The starting design is a 65-residue minibinder that lays two helices against an NlpC/P60 domain-containing protein from Streptomycetaceae.

Starting binder: QEEEEERLRSLGNRIISSLQAIQHRIMNWISRNLSPSIAARIQKIIEKIFAVIFERVEEAYEAAQ

Target, which may be a single domain of the full protein: MESAIQFATGQLGKPYVWGGDGPDGYDCSGLVQQAYRRAGIELPRVADDQYLATTPVSPGQLRRGDLIFWSSNGRVSGIHHVAIYLGDNRYIEAPHAGAKVRISVLSSGYFPTHLGRP

Folding the sequences together gives this model.
Amino acid sequence: MESAIQFATGQLGKPYVWGGDGPDGYDCSGLVQQAYRRAGIELPRVADDQYLATTPVSPGQLRRGDLIFWSSNGRVSGIHHVAIYLGDNRYIEAPHAGAKVRISVLSSGYFPTHLGRP
Amino acid sequence: QEEEEERLRSLGNRIISSLQAIQHRIMNWISRNLSPSIAARIQKIIEKIFAVIFERVEEAYEAAQ
């Protein structure tokens, strides 16, 4: 998990690109896939499948390296975003078009809907 | 002051997340329904449009802080 976080941290500042899986740009799940590949874990390409490939985690058990997901309808089929949790309410993401890979802070007003441990 | 700033940031994150969901749905529909070459062309246009939308939304919330 630390090698995955180390890889993702090395991508800070690279642009978000829809369908991107590196090395010059990433979408949300492409960043996660490439990061965990460095840890020897092959995750699926798309975010909802990545969740299904994890062991579910409760909010109280969330820890550094876990994957965090947002769903528009509360279901796996609505998952549209994924990031890598860093601890201390921080996560690393490829957020959206027009932005770059960055570290962001969890907000209590919009907590991730699904949590998974690869 | 800090509590209001966190509330505004939380609202901004919710709006951004809703836009991400819309883009995700549109992009996936394009991939499923069009040939790879046509899909790539249209998705590039859509991505540029969304980049502008995301930038405007984020700028509005940063200016309100």
């Amino acid at each position: 998990m630390e090698s995955a976080i180390q890889f993702a941290t090395g991508q800070l500042g690279k642009p978000y690109v829809w369908g991107g899986d590196g090395p010059d740009g990433y979408d949300c799940s492409g960043l996660v896939q490439q990061a965990y590949r460095r840890a020897g874990i092959e995750l699926p390409r798309v975010a909802d499948d990545q969740y299904l490939a994890t062991t579910p985690v409760s909010p109280g058990q969330l820890r550094r390296g876990d994957l965090i997901f947002w769903s528009s309808n509360g279901r796996v089929s609505g998952i549209h975003h994924v990031a890598i949790y860093l601890g201390d309410n921080r996560y690393i993401e490829a957020p959206h078009a027009g932005a770059k890979v960055r570290i962001s802070v969890l907000s209590s007003g919009y907590f991730p809907t699904h949590l998974g441990r690869p | 002051q800090e509590e209001e700033e966190e509330r505004l940031r939380s609202l901004g994150n919710r709006i951004i997340s809703s836009l991400q969901a819309i883009q995700h749905r549109i992009m996936n529909w394009i991939s499923r329904n069009l040939s790879p070459s046509i899909a790539a062309r249209i998705q590039k246009i859509i991505e540029k449009i969304f980049a502008v939308i995301f930038e405007r939304v984020e700028e509005a919330y940063e200016a309100a802080q």

Along binder helix 1, S10 hydrogen-bonds to the backbone of target G109, and R14 rests on Y110. Binder S17 hydrogen-bonds to target H80 and Y110, and Q20 to the backbone of P95. Further on, binder A21, H24 and M27 cover target H80 and W18. From helix 2, E47 lies against target V17 and W18, A51 and F54 meet the loop carrying H96 and A97, and E58 hydrogen-bonds to H96 and forms a salt bridge with R102. All structures and outcomes here are model predictions, plausible but untested by experiment.

The first candidate makes the binder replacements S17Q, F54L and E58R, and predicted binding is much weaker than for the starting design. It has no reliable pose, so any explanation is inferred from the old contacts. Glutamine may be too long for the space beside target H80 and Y110, leucine removes a ring from H96, and arginine puts a positive charge where glutamate paired with target R102.

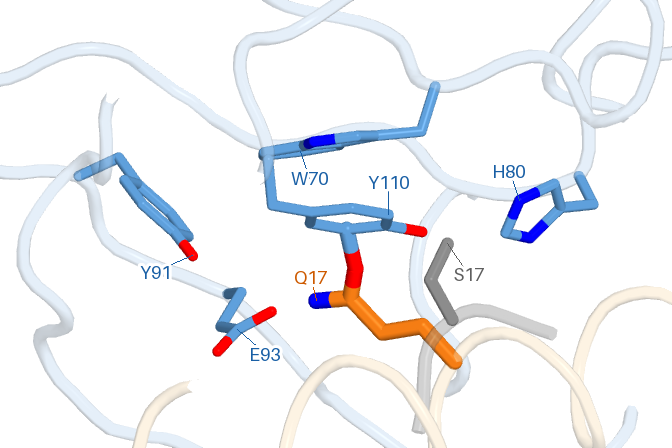
S17Q near target W70, H80, Y91, E93 and Y110, with the old side chain in gray, the new one in orange and target residues in blue. Dashes in these pictures mark polar contacts in a single prediction; only those that persist from model to model count as bonds in the text.

With N28D, E47Q and F54R, predicted binding is also far weaker, and the binder's placement is uncertain. Binder N28 only grazed target W18, whereas E47 hydrogen-bonded to the W18 backbone and F54 covered H96 and A97. Trading that ring for a flexible cation may be costly, though its effect cannot be separated from the others.

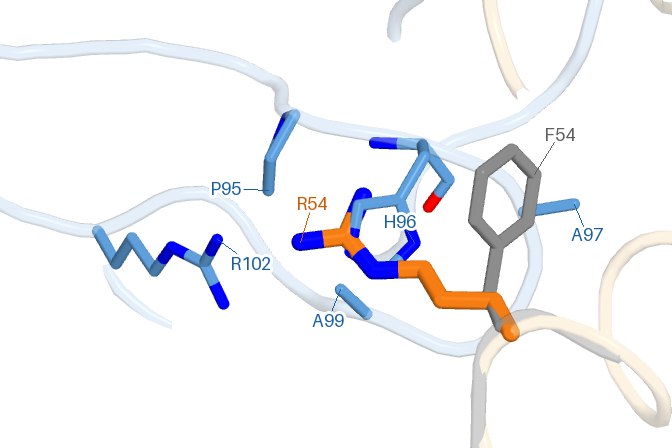
F54R, laid onto the earlier design's pose, with target P95, H96, A97, A99 and R102.

Pairing I16Q with A51N greatly weakens predicted binding and leaves no trustworthy pose. Binder I16 was at the edge of target H96, and A51 sat against A97. Both become polar amides, which are costly to bury without hydrogen-bond partners, and asparagine may also need more room than the alanine site offers.

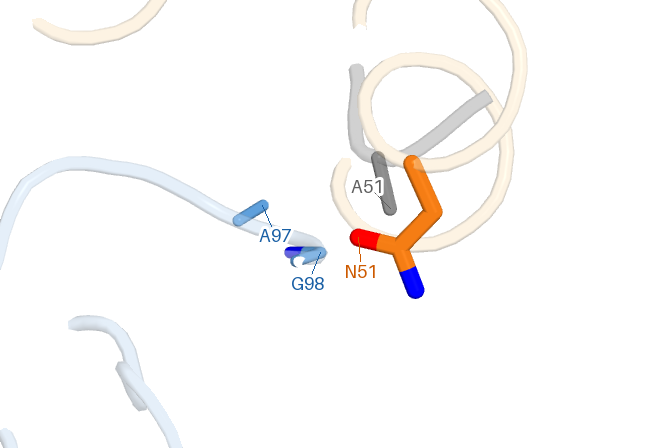
A51N beside target A97 and G98.

The next candidate combines N13L and S17G, and predicted binding is much stronger. Binder N13 only brushed target S107 and Y110, but leucine settles against the Y110 ring, a natural partner for a nonpolar side chain. Glycine gives up the serine's side-chain contacts while keeping the backbone hydrogen bond to target H80, perhaps letting the helix sit closer. Binder E6 also gains a hydrogen bond to target S107. Neither replacement can be credited alone, and both are carried forward in the best design so far.

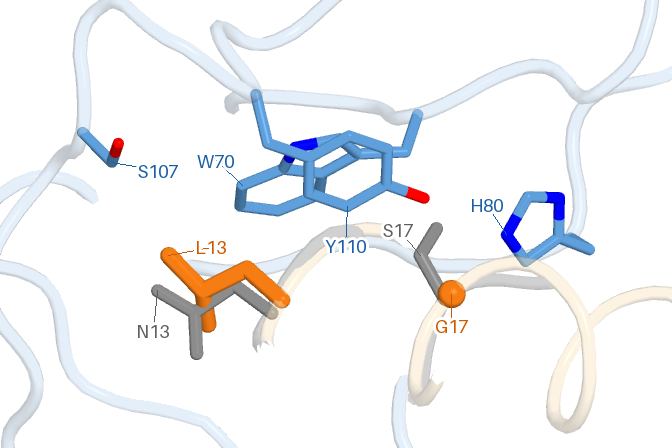
S17G and N13L with target W70, H80, S107 and Y110.

Adding S10R, L13V and F50R to that design makes predicted binding much weaker. The model cannot place this binder with confidence. Binder S10 lay close against target G109, where arginine may not fit, and the shorter valine may fail to reach Y110. Binder F50 hardly met target A97, so its replacement could instead disturb the binder's own packing.

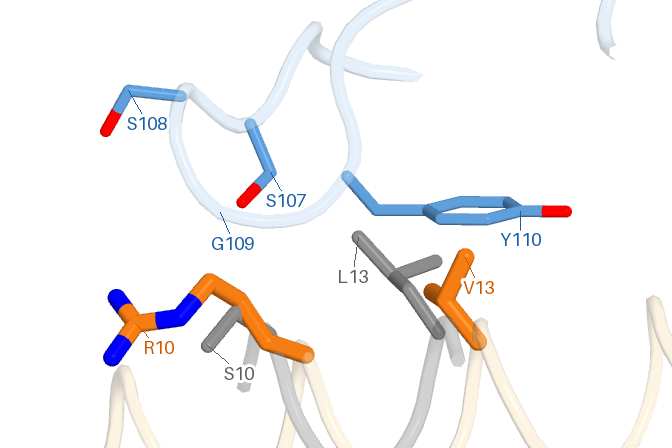
L13V and S10R, overlaid on the earlier design's pose, with target S107, S108, G109 and Y110.

Predicted binding falls sharply with E6L and M27Y. Leucine cannot keep the hydrogen bond to target S107 and finds no lasting contact. Tyrosine stays on target W18 and reaches G19, while binder Q23 gains hydrogen bonds to Y16 and W18. However, binder H24 leaves W18 and R14 leaves Y110, suggesting that the new contacts come at the expense of more useful ones.

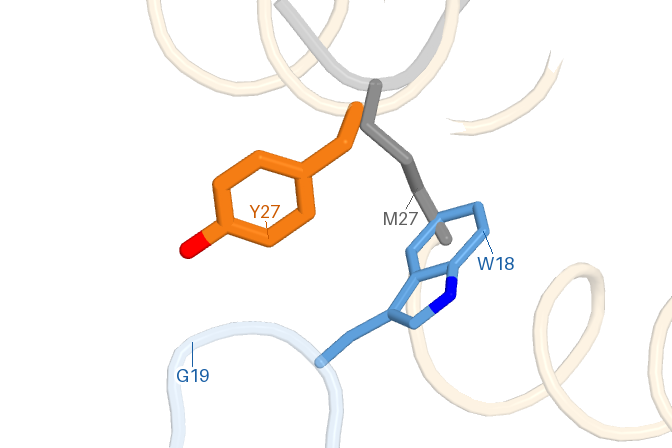
M27Y next to target W18 and G19.

A candidate carrying I16M and E47K is predicted to bind much more weakly. Methionine gains contact with target H96, and binder R9 with S107. Lysine still touches target W18, but loses the glutamate's contact with V17 and its hydrogen bond to the W18 backbone. A lysine side chain cannot accept a hydrogen bond as a carboxylate does, which plausibly accounts for the decline.

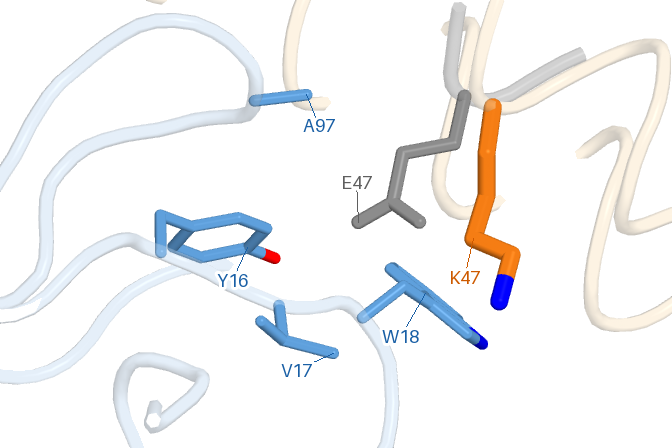
E47K among target Y16, V17, W18 and A97.

G17P and F54L together give far weaker predicted binding, with no dependable pose. Proline lacks a backbone NH and tends to bend a helix, here at the very point where the binder backbone bonds to target H80. Leucine also removes the aromatic surface that lay on target H96 and A97.

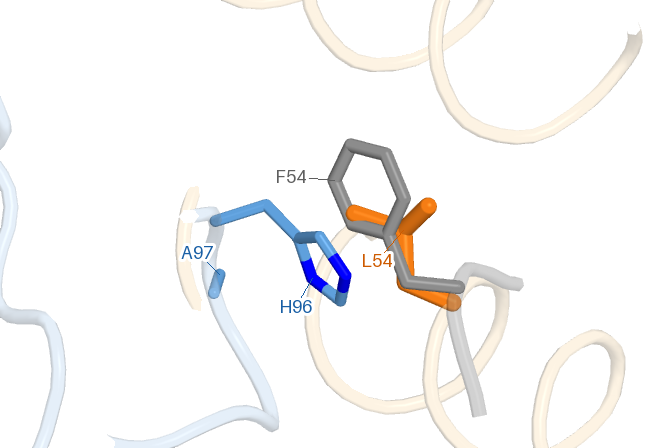
F54L with target H96 and A97.

For Q20T, M27F and E58T, predicted binding is much weaker, and the way the chains meet is unresolved. Threonine is probably too short to reproduce either the bond from binder Q20 to the target P95 backbone or the links from E58 to H96 and R102. It also suits helices less well, and phenylalanine may adapt less readily than methionine to target W18.

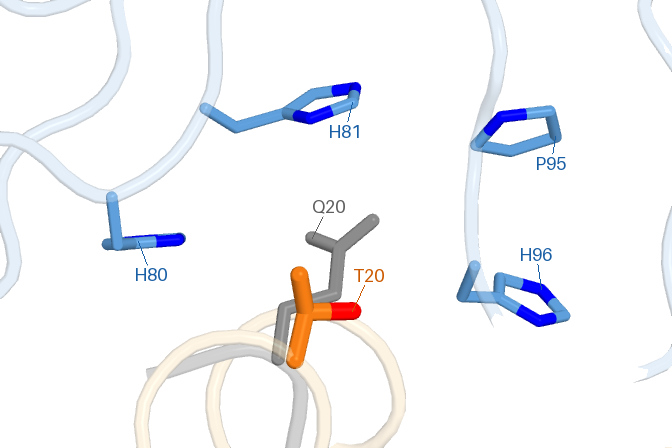
Q20T near target H80, H81, P95 and H96.

The replacements R14T and A21Y bring a large drop in predicted binding. In the best design so far, R14 lies on target Y110 and hydrogen-bonds to the G109 backbone, while threonine scarcely reaches either. Tyrosine keeps the alanine's contact with target H80 and adds S72. Either that gain fails to offset the lost arginine, or the larger ring is itself a burden.

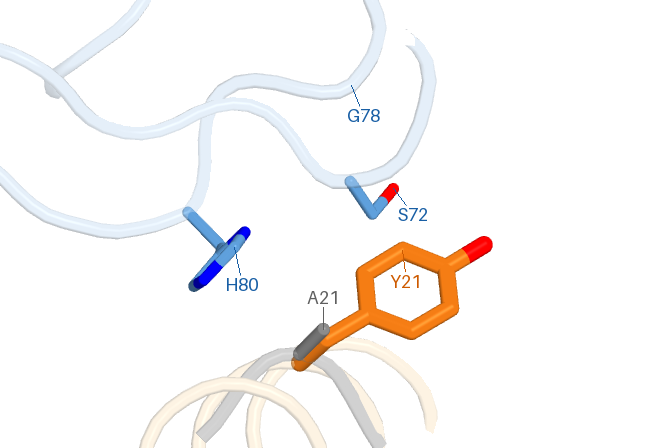
A21Y beside target S72, G78 and H80.

With A51S and F54A, the model expects much weaker binding. Serine stays against target A97, but alanine at binder position 54 touches only H96, where phenylalanine also covered A97. Reduced nonpolar coverage of this loop is the likely cost, and the serine's polarity may add to it.

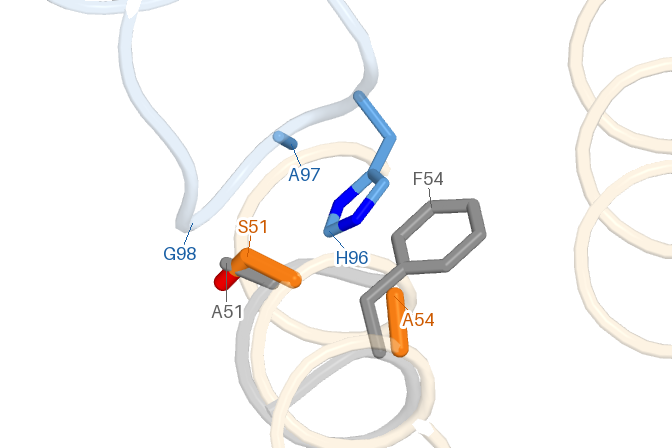
F54A and A51S with target H96, A97 and G98.

Combining R14L, Q23L and R25Q leaves predicted binding far weaker. Binder L14 preserves the packing on target Y110 but cannot hydrogen-bond to the G109 backbone. Binder positions 23 and 25 had only marginal contacts to lose. Elsewhere, binder Q20 gains contact with target H96 and E47 loses V17. Along with R14T, this suggests that the arginine's polar tip matters as well as its hydrocarbon stem.

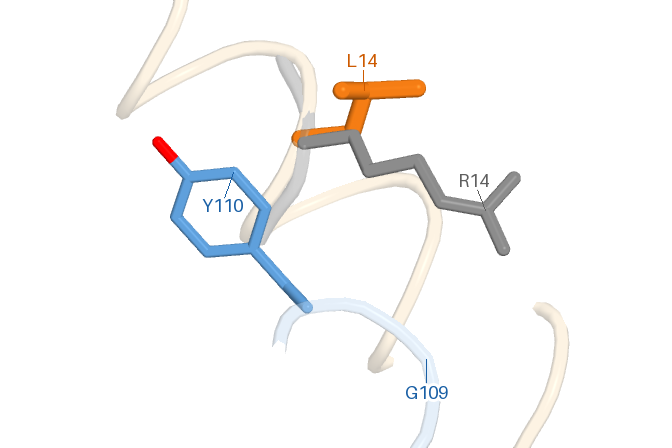
R14L alongside target G109 and Y110.

Predicted binding is weaker for Q20K with F54L. Lysine keeps the hydrogen bond to the target P95 backbone, adds one to H81, and lies against H81 and H96. Leucine holds on to H96 but loses A97. That loss, or the cost of partly burying a charged lysine, may outweigh the added contacts.

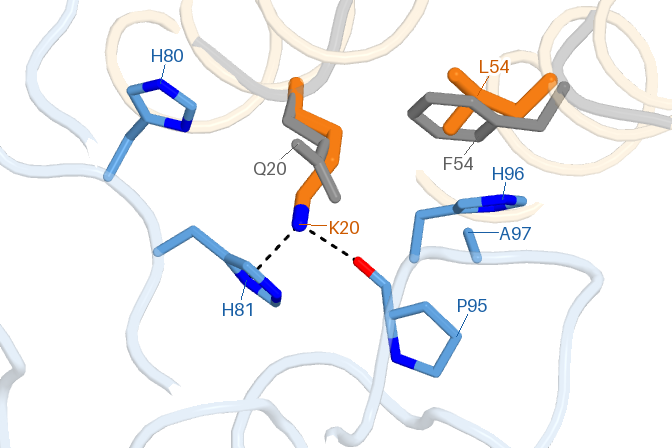
Q20K and F54L with target H80, H81, P95, H96 and A97.

E6Y and F54D produce a steep loss in predicted binding, and no convincing pose emerges. The candidate removes both the carboxylate that bonded to target S107 and the ring that covered H96 and A97. Aspartate, short and charged, is probably a poor substitute at that packing site.

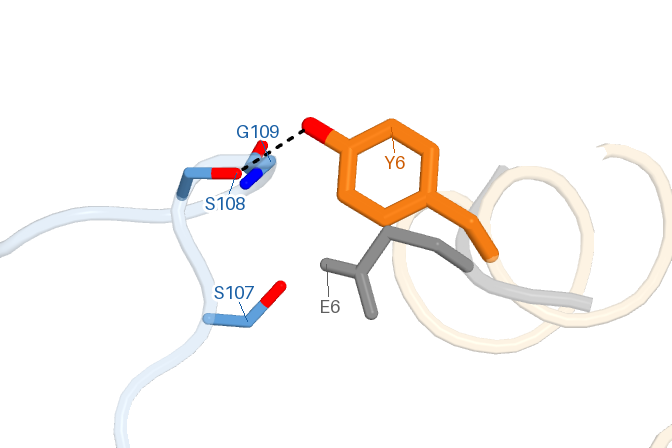
E6Y near target S107, S108 and G109.

With S10A, G12K and E55T, predicted binding is stronger. Alanine sits on target G109 as serine did, and binder I16 now rests against H96. Lysine, at a position previously without steady contact, comes near the like charge of target R102, and threonine loosens the contact E55 made with target G98. The contacts do not readily explain the gain, although alanine and lysine both favor a helix more than the residues they replace. All three are carried forward in the best design so far.

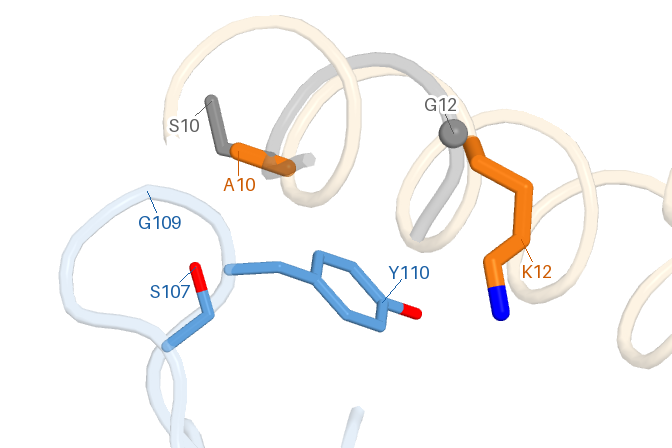
S10A and G12K with target S107, G109 and Y110.

On this background, E6D and Q20W weaken predicted binding. Aspartate keeps the hydrogen bond to target S107 and adds bonds to S108 and the G109 backbone. Tryptophan gives up the P95 backbone bond, instead bonding to target Y16 and lying against W18 and H80. Binder R9 and Q23 gain packing, but A21 and H24 both lose target H80. The bulky ring may be displacing its neighbors, which leaves the value of E6D alone unknown.

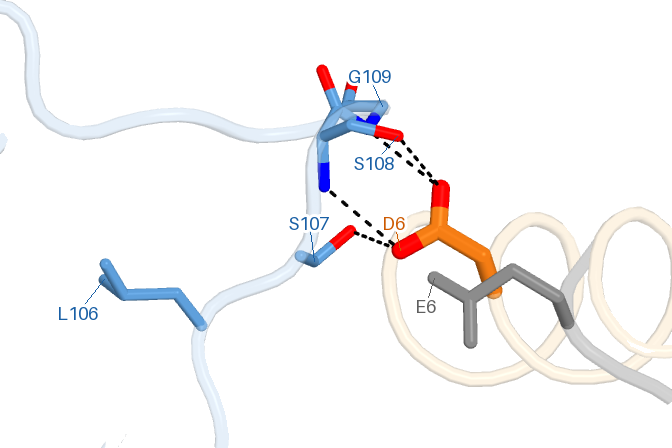
E6D beside target L106, S107, S108 and G109.

A candidate with R9G, E47T and A51D has much weaker predicted binding. Glycine loses the arginine's hydrogen bonds to the backbone of target V105 and L106. Threonine only skims W18 and A97, without the glutamate's backbone bond, and aspartate meets G98 where alanine met A97. The bonds from binder E6 to target S107 and from E58 to H96 also vanish, so the losses span both helices, even though binder K12 is no longer close to target R102.

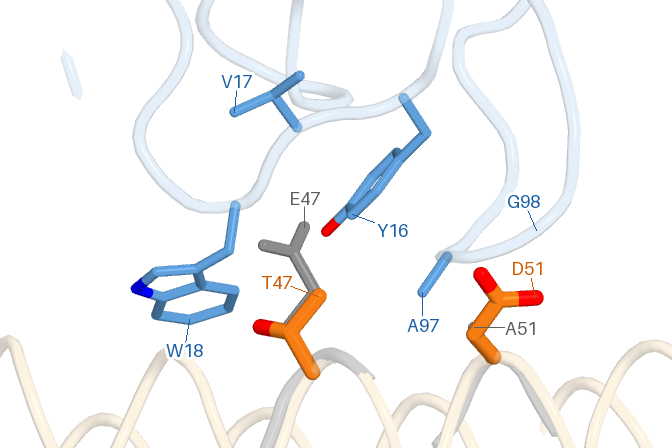
E47T and A51D among target Y16, V17, W18, A97 and G98.

L13K with M27H is predicted to bind far more weakly. Lysine still lies on target Y110, touches S107, and hydrogen-bonds to Y91 and the V105 backbone. Histidine stays on target W18, joined by binder Q43. Meanwhile, binder R9 loses its bonds to V105 and L106, and H24 loses W18. The lysine may compete with R9 for the same stretch of backbone while bringing charge into a site better suited to leucine.

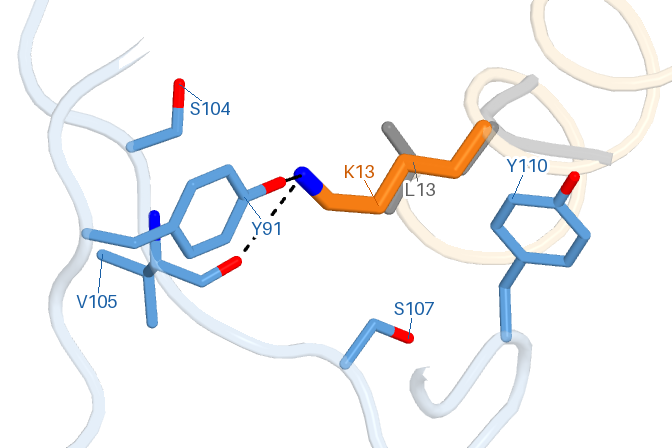
L13K with target Y91, S104, V105, S107 and Y110.

The best design overall carries S10A, G12K, N13L, S17G and E55T. Its interface is modelled with confidence, and its predicted binding is much stronger than that of the starting design.

Final binder: QEEEEERLRALKLRIIGSLQAIQHRIMNWISRNLSPSIAARIQKIIEKIFAVIFTRVEEAYEAAQ

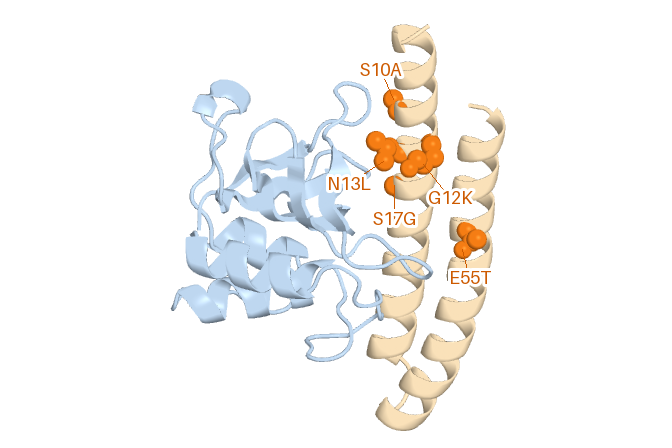
The whole final complex, with the target in pale blue, the binder in pale orange and the side chains that differ from the start as orange spheres.

Against this target, the predictions favor a first helix with small residues where it passes closest: A10 at target G109, and G17 and A21 at target H80. Target Y110 is best served by a nonpolar L13 together with R14, which offers both packing and a hydrogen bond to the neighboring backbone. Much of the site is loop, and long polar binder side chains appear well suited to its exposed backbone, with R9 reaching V105 and L106, Q20 reaching P95, and E47 reaching W18. Binder H24 and M27 cover target W18, and an acidic residue at position 6 bonds to S107. On the second helix, the favored arrangement is a small A51 and an aromatic F54 over the target's H96 and A97 loop, with an acidic E58 facing R102.

The predictions disfavor candidates that put bulk or proline at binder position 17, remove the ring at 54, make 51 polar, replace the glutamates at 47 and 58, or shorten the arginines at 9 and 14. Because the replacements come in groups, each of these preferences is an inference. Across the candidates, new contacts that arrive at the expense of established ones repeatedly accompany weaker predicted binding.